# Fitting a minibinder to an exported protein from Halobacteriovorax

The surface this binder covers is a stretch of β-strands and adjoining loops on the target, an exported protein from Halobacteriovorax. It mixes aromatic, aliphatic, polar and charged side chains. All structures and binding effects described here are computed, and none is measured in a laboratory.

Target sequence: MKTLIAFLLMSSSFAGLTGKWSAGGFFDYNNRSGECKEIFMQIKQTDKKLYILDGGYICSDIQASYPPSSFNIVDGALYYFGEKVGEVTENEINLNYENGVYGLSLKKIGTELIYKESWDDGEDYLLIEGKLNLLL

Starting binder, 65 residues: MKLKYDKKTKILTLYDDNGKVVSQSVVKYSDNAPDFDIKPPKSGIYRYKDDDGIEIAVMLMAPKQ

The two are predicted to dock like this:
Amino acid sequence: MKTLIAFLLMSSSFAGLTGKWSAGGFFDYNNRSGECKEIFMQIKQTDKKLYILDGGYICSDIQASYPPSSFNIVDGALYYFGEKVGEVTENEINLNYENGVYGLSLKKIGTELIYKESWDDGEDYLLIEGKLNLLL
Amino acid sequence: MKLKYDKKTKILTLYDDNGKVVSQSVVKYSDNAPDFDIKPPKSGIYRYKDDDGIEIAVMLMAPKQ
Repeated sequence: MKTLIAFLLMSSSFAGLTGKWSAGGFFDYNNRSGECKEIFMQIKQTDKKLYILDGGYICSDIQASYPPSSFNIVDGALYYFGEKVGEVTENEINLNYENGVYGLSLKKIGTELIYKESWDDGEDYLLIEGKLNLLL
Repeated sequence: MKLKYDKKTKILTLYDDNGKVVSQSVVKYSDNAPDFDIKPPKSGIYRYKDDDGIEIAVMLMAPKQ
């Protein structure tokens, strides 16, 4: 008697990494580390497009939001203005910009999203990481 | 380049080394994180002081062509 409800709850969640994701986490910034009160990202993924609609973090003295972004998906590759910048599956996104200076890794395991974002240009080092929960 | 925040107007401004405005955005909070859209000419880690005088580090990405 509960099968029909499960199908109704799946209608938006099985479209790859689509969802609103949030949890606490950790940061490393240069020679300091600490906790993030919140890391969040809103993703919409279709067969042909990946949208990062919103995102940000609150990590002590490191806080930000991401500008909205979109990427074309062609055969599991992510393109931004015609340049390949990463890979995507139903469960994973890996982005690498700036010749490896910027990285974003997202991996969905069930209702959790393993989040890792990094910047390392030799002058500044920033790592934001956490296990985000689906908020619907 | 220098990133400055005006807490009265809630406007975040990026200035070049001559004091000329390069990019500007109203800062809003979405789910307790700051939301803004600064377009720097070069990607990097930038810093500004928030409402409470705390220095905040942000990763800003330059737009692609």

Each variant is made from the best design so far and compared with it. Swaps always refer to binder residues.

## The binder's strands and tail

What does Asp35→Glu do in the binder's fifth strand?

Prediction: Binding is about the same, and the starting design stays. The side chain grows longer but keeps its negative charge, and neither version can be placed on the target with confidence.

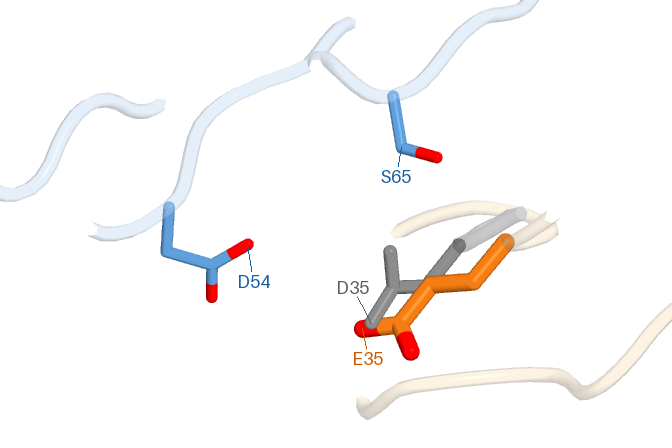
Asp35→Glu with target Asp54 and Ser65; close-ups show the old side chain in gray, the new one in orange and target residues in blue. In every panel, a dashed line is a polar contact in that particular model; a bond that most other predictions lack is treated as absent in the text.

How does Ile56→Leu, in the seventh strand, fare?

Prediction: The swap is expected to be harmless, but brings no gain and is not kept. It moves a branch within a hydrophobic side chain, and the binder's placement remains uncertain.

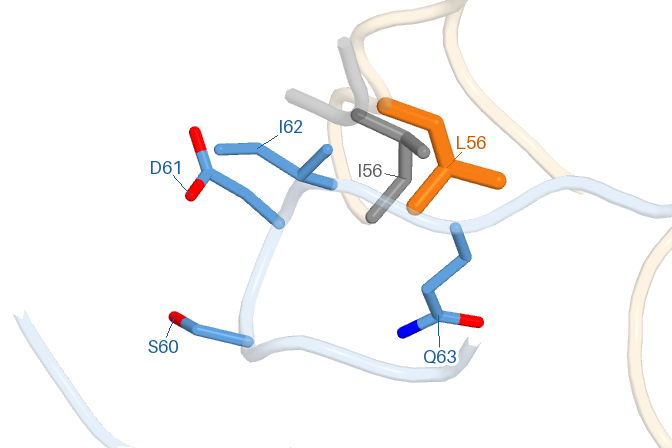
Ile56→Leu with target Ser60, Asp61, Ile62 and Gln63.

What about Ala57→Glu, next along that strand?

Prediction: This variant is predicted to bind more weakly, so alanine stays. A methyl group becomes a larger, acidic side chain, but there are no reliable contacts to explain the loss.

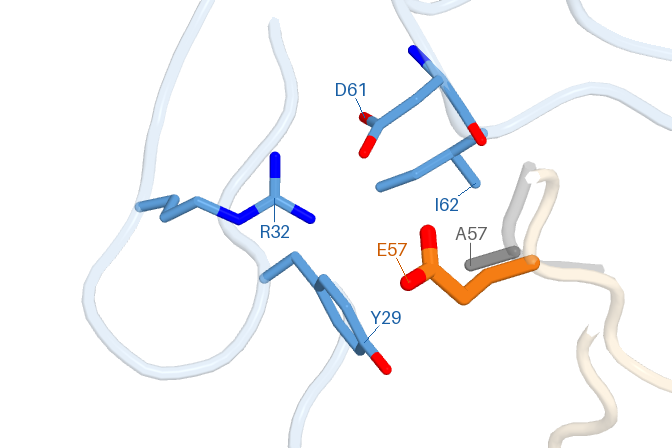
Ala57→Glu with target Tyr29, Arg32, Asp61 and Ile62.

Does Ile54→Val, also in the seventh strand, change anything?

Prediction: Modelled binding holds level, and isoleucine stays. Trimming a carbon from this branched side chain leaves the binder without a settled position.

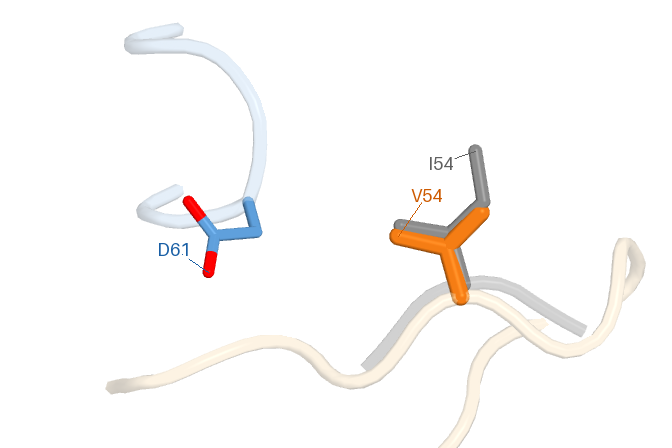
Ile54→Val with target Asp61.

What follows from Tyr29→Glu in the binder's fourth strand?

Prediction: There is little computed difference, and the swap is set aside. With either the aromatic ring or the acid, it is unclear how the binder docks.

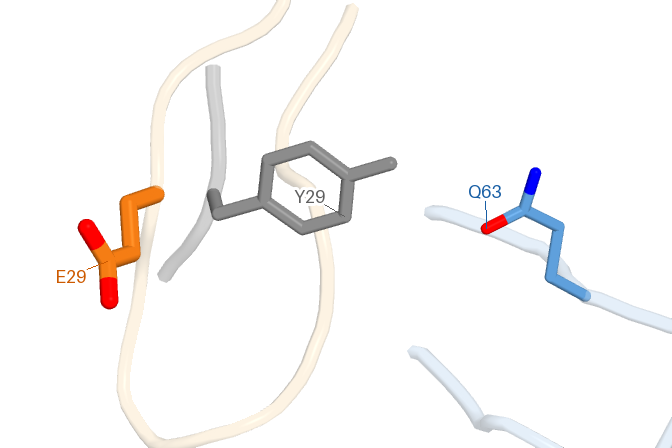
Binder Tyr29→Glu with target Gln63.

How does Arg47→His/Gln65→Asn, in the sixth strand and the tail, compare?

Prediction: The pair leaves expected binding much as it is and is not kept. Both side chains shorten and position 47 loses most of its charge, while the complex remains poorly defined.

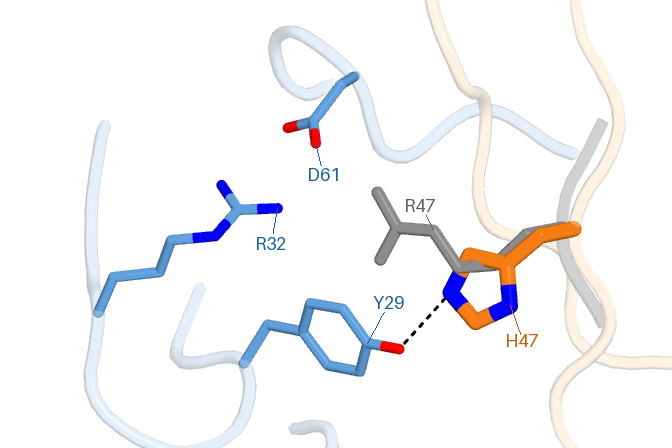
Arg47→His with target Tyr29, Arg32 and Asp61.

## Around target Asp54, Asp124 and Trp119

What happens with Asp35→Lys in the fifth strand?

Prediction: The modelled interface improves, and the swap is carried forward. The binder now takes a definite position, with Lys35 forming a salt bridge to target Asp54 and resting against target Ser65. Charge is the likely reason: lysine complements an acidic partner, which neither aspartate nor glutamate can do.

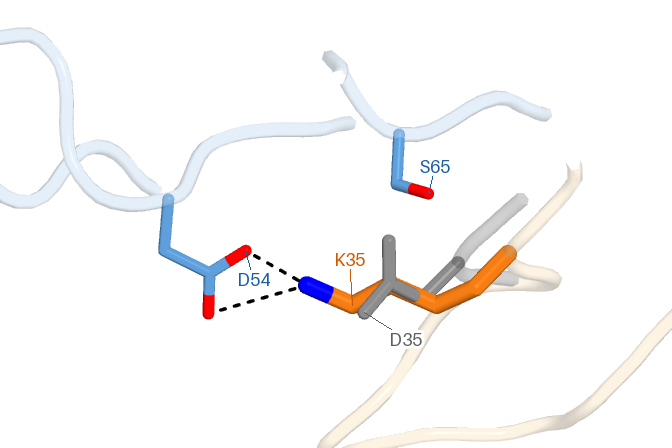
Asp35→Lys with target Asp54 and Ser65.

What does Arg47→Tyr do in the sixth strand?

Prediction: It is expected to destabilize the complex, so arginine stays. Arg47 makes a hydrogen bond to target Tyr29 and a salt bridge to target Asp124, and with tyrosine the placement becomes uncertain again. These bonds probably help hold the binder in place. The earlier histidine may be harmless because that design has no settled interface to lose.

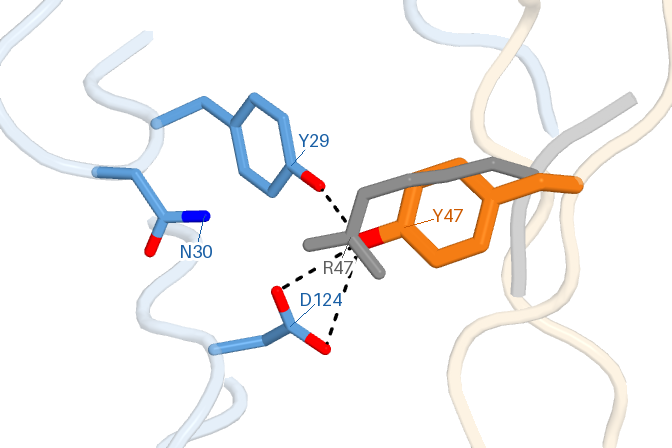
Arg47→Tyr with target Tyr29, Asn30 and Asp124.

How does the seventh strand respond to Ile54→Lys/Met59→Leu?

Prediction: Computed binding is stronger, and both swaps are kept. Where Ile54 only grazes target Asp61, Lys54 lies against it and hydrogen-bonds to target Ser60. Leu59 meets the same hydrophobic patch as methionine, target Tyr102, Trp119 and Leu126, with a less flexible side chain.

Elsewhere, binder Pro34 gains contact with target Ile58, and binder Lys35 with target Phe40. A backbone hydrogen bond to target Ser65 passes from binder Pro34 to Phe36. Neither swap can be credited alone.

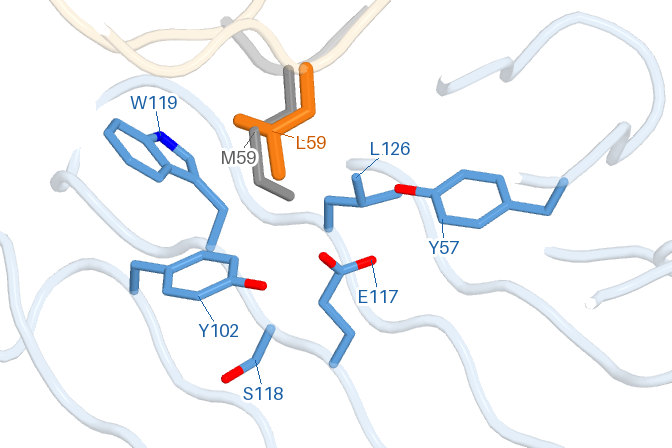
Met59→Leu with target Tyr57, Tyr102, Glu117, Trp119 and Leu126.

## The fifth strand and the loop after it

What is the effect of Asp37→Thr in this loop?

Prediction: Modelled binding hardly moves, and aspartate stays. Asp37 touches target Pro67, whereas threonine has no lasting partner, and binder Val58 picks up target Gln63. The proline contact appears dispensable.

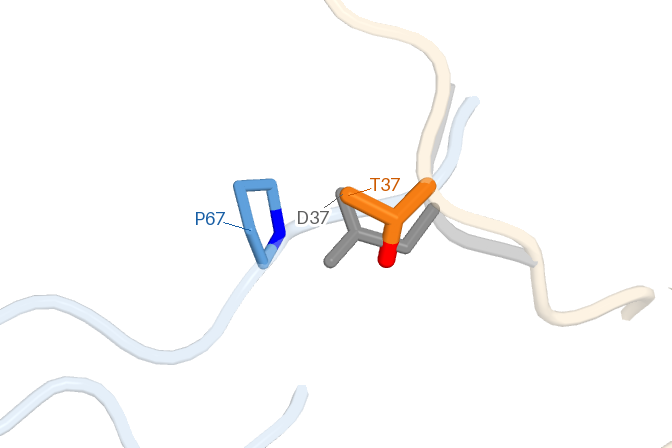
Asp37→Thr with target Pro67.

How does Ala33→Ile fare within the strand?

Prediction: The swap is computed to be harmless, without earning a place. Alanine touches target Phe40 and Ile58, while isoleucine touches target Glu38, Phe40 and Gly56. Binder Lys35 loses its contact with Phe40, so the added bulk may simply trade some packing for other packing.

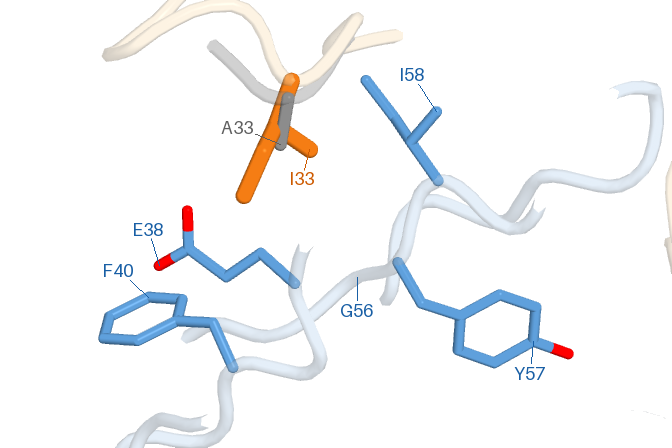
Ala33→Ile with target Glu38, Phe40, Gly56, Tyr57 and Ile58.

What comes of Phe36→Glu, just past the strand?

Prediction: The modelled interface deteriorates sharply, and the swap is dropped. Phe36 lies against target Ser65 and hydrogen-bonds to it through the backbone, but with glutamate the binder has no dependable placement. Glutamate offers the same backbone groups, so the lost ring or the added negative charge is the probable cause.

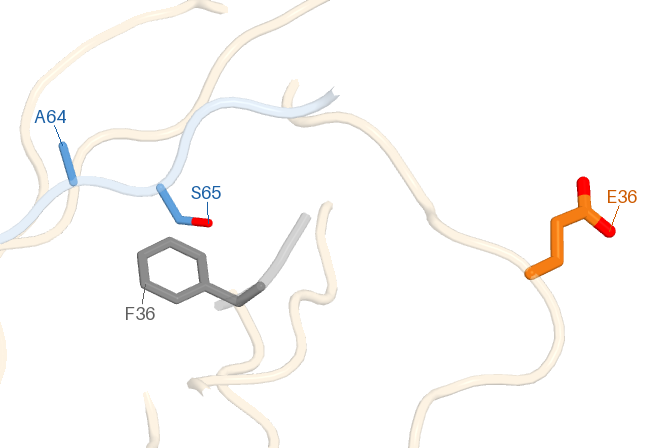
Phe36→Glu laid onto the earlier design's pose, with target Ala64 and Ser65.

## Target Trp119 and the Ser60–Pro67 stretch

What does Ser43→Phe/Ile45→Tyr do in the sixth strand and the loop before it?

Prediction: This variant is predicted to bind far more weakly, and neither swap is kept. Ser43 hydrogen-bonds to target Glu98 and touches Trp119, while Ile45 nestles among target Tyr29, Trp119, Asp124 and Leu126. After the swaps, no clear docking remains. The rings may crowd this area, and phenylalanine lacks serine's hydroxyl, but their effects cannot be separated.

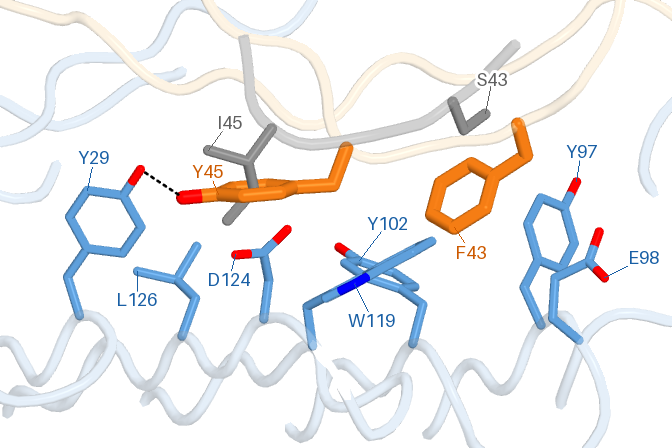
Ser43→Phe/Ile45→Tyr with target Tyr29, Glu98, Trp119, Asp124 and Leu126.

How does Lys54→His, in the seventh strand, compare?

Prediction: Expected binding is essentially unchanged, and lysine stays. Histidine gives up the hydrogen bond to target Ser60 and the contact with target Asp61, and binder Lys35 leaves target Phe40. This suggests that those contacts contribute little.

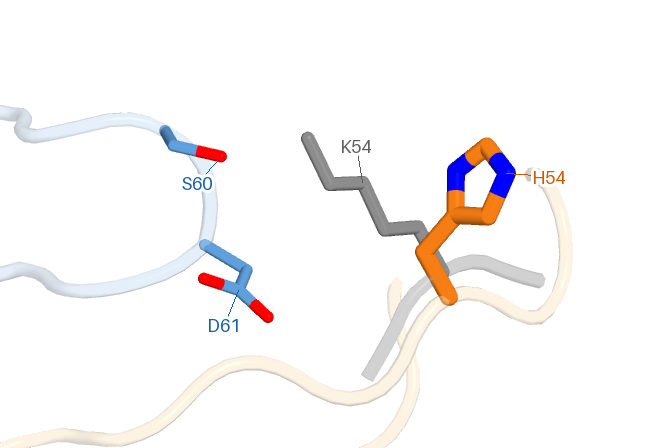
Lys54→His with target Ser60 and Asp61.

What follows from Asp37→Leu/Leu59→Tyr, in a loop and the seventh strand?

Prediction: The pair is expected to be harmful and is discarded. Leu37 touches target Pro67 as aspartate does. Tyr59 keeps target Tyr102 and Trp119, exchanges Leu126 for Tyr66, and forms a backbone-to-backbone hydrogen bond with target Gln63.

Binder Met61 gains target Tyr66 and Pro67, and binder Ala33 gains target Gly56. However, binder Ala33 and Lys35 both leave target Phe40, and binder Ser43 loses its hydrogen bond to target Glu98. The losses may outweigh the gains, though the responsible swap is unknown.

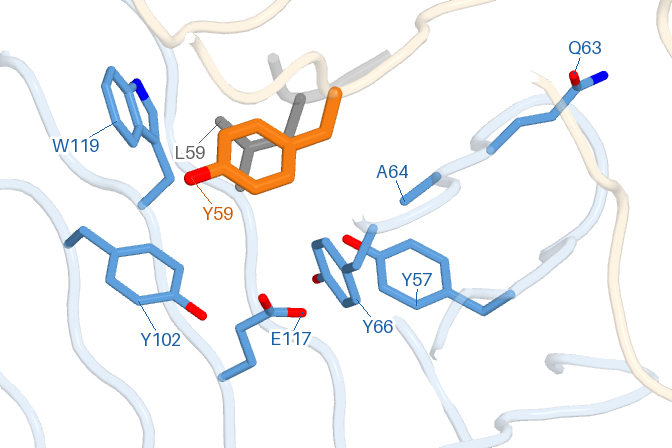
Leu59→Tyr with target Gln63, Tyr66, Tyr102, Glu117 and Trp119.

## Around target Glu38, Phe40 and Ser65

What happens with Ala33→Val in the fifth strand?

Prediction: The swap is predicted to stabilize the complex and joins the best design so far. Valine keeps target Phe40, gives up Ile58, and adds Glu38, Gly56 and Tyr57. Binder Lys35 gains hydrogen bonds to target Ser65 and the backbone of target Tyr66, and binder Val58 meets target Gln63. Valine plausibly fills the space better than alanine without disturbing Lys35 as the larger isoleucine does.

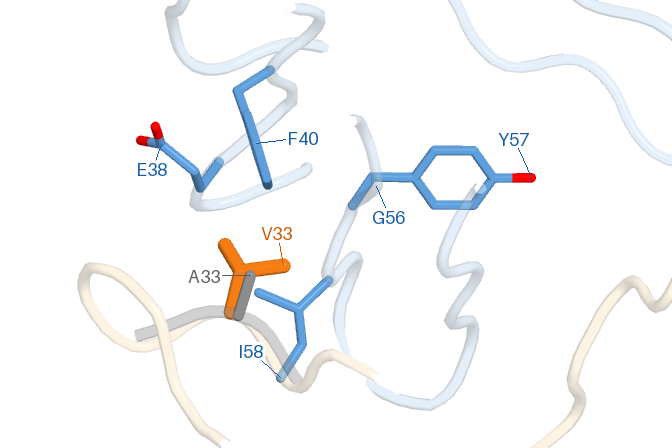
Ala33→Val with target Glu38, Phe40, Gly56, Tyr57 and Ile58.

What is the effect of Phe36→His in the following loop?

Prediction: This variant is predicted to bind more tightly, and histidine is kept. It preserves both the backbone hydrogen bond and the packing with target Ser65. Meanwhile, binder Asp37 leaves target Pro67, and target Gln63 loses its hydrogen bond with binder Tyr48 and its contact with binder Val58. The contacts do not explain the gain, although a smaller, more polar ring seems to suit the position.

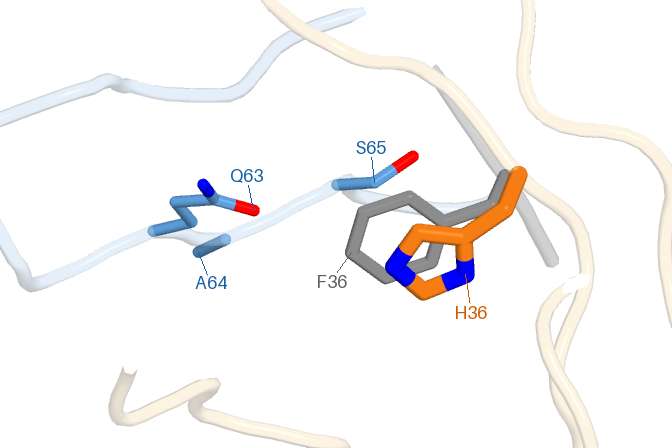
Phe36→His with target Gln63, Ala64 and Ser65.

How does Asp31→Gly fare in the loop before the fifth strand?

Prediction: The swap is computed to be helpful and is carried forward. Asp31 has a salt bridge to target Lys20 and rests on target Phe40, whereas glycine only brushes target Glu38. Its neighbours gain, however: binder Ser30 settles against Phe40, and binder Asn32 hydrogen-bonds to Glu38 through both backbone and side chain. Glycine's flexibility may let the loop fit more closely, and removing an acid near Glu38 may also help.

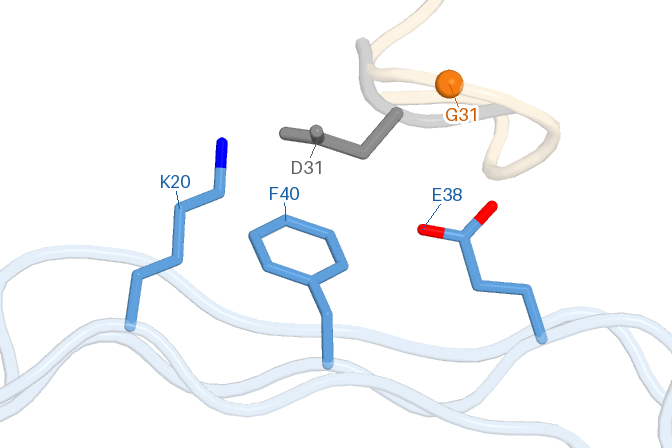
Asp31→Gly with target Lys20, Glu38 and Phe40.

What does Val33→Glu do in the fifth strand?

Prediction: Modelled binding is much weaker, so valine stays. Glutamate touches target Gly56 and Ile58 and hydrogen-bonds to the backbone of target Tyr57, but it loses valine's packing on Phe40 and brings negative charge close to Glu38. Binder Ser30 also leaves Phe40, and the hydrogen bonds from binder Asn32 to Glu38 disappear. Repulsion probably unsettles this region, outweighing the renewed contact of binder Leu59 with target Tyr102 and Leu126.

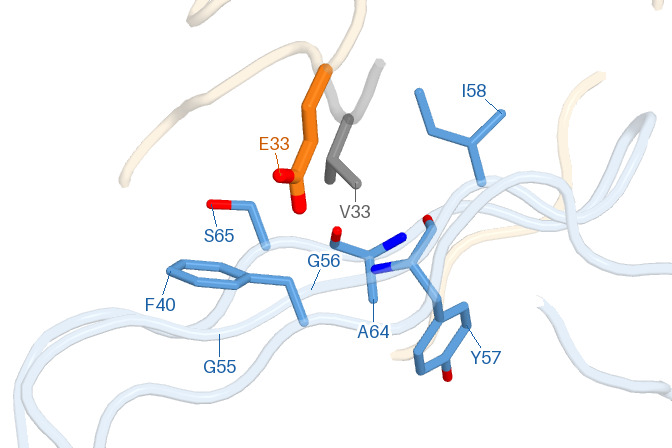
Val33→Glu with target Phe40, Gly56, Tyr57 and Ile58.

## The whole interface

The best design overall carries Asp31→Gly/Ala33→Val/Asp35→Lys/Phe36→His/Ile54→Lys/Met59→Leu. It is predicted to bind far more tightly than the start, through a confidently modelled interface.

Its sequence: MKLKYDKKTKILTLYDDNGKVVSQSVVKYSGNVPKHDIKPPKSGIYRYKDDDGKEIAVLLMAPKQ

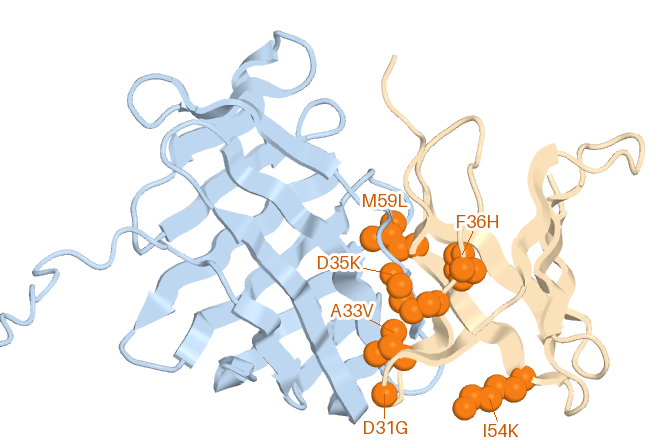
The final complex, with the target in pale blue, the binder in pale orange and side chains that differ from the start as orange spheres.

The predictions favor a close fit along binder positions 31 to 36: flexible glycine at 31, compact hydrophobic valine at 33 against target Phe40, positive lysine at 35 facing target Asp54, and a ring at 36, preferably histidine, beside target Ser65.

Across the rest of the site, they favor keeping small polar Ser43 by target Glu98, aliphatic Ile45 and Leu59 against target Trp119, and positive Arg47 paired with target Asp124. Binder Ala57 and Leu59 bond backbone to backbone with target Gln63. Binder Met61 lies among target aromatic rings and Lys64 pairs with target Glu83, though neither position is varied. Positions 37 and 54 appear more tolerant.

The swaps to avoid, by these predictions, are glutamate at binder position 33, 36 or 57, tyrosine at 47, and the bulkier pairs Ser43→Phe/Ile45→Tyr and Asp37→Leu/Leu59→Tyr.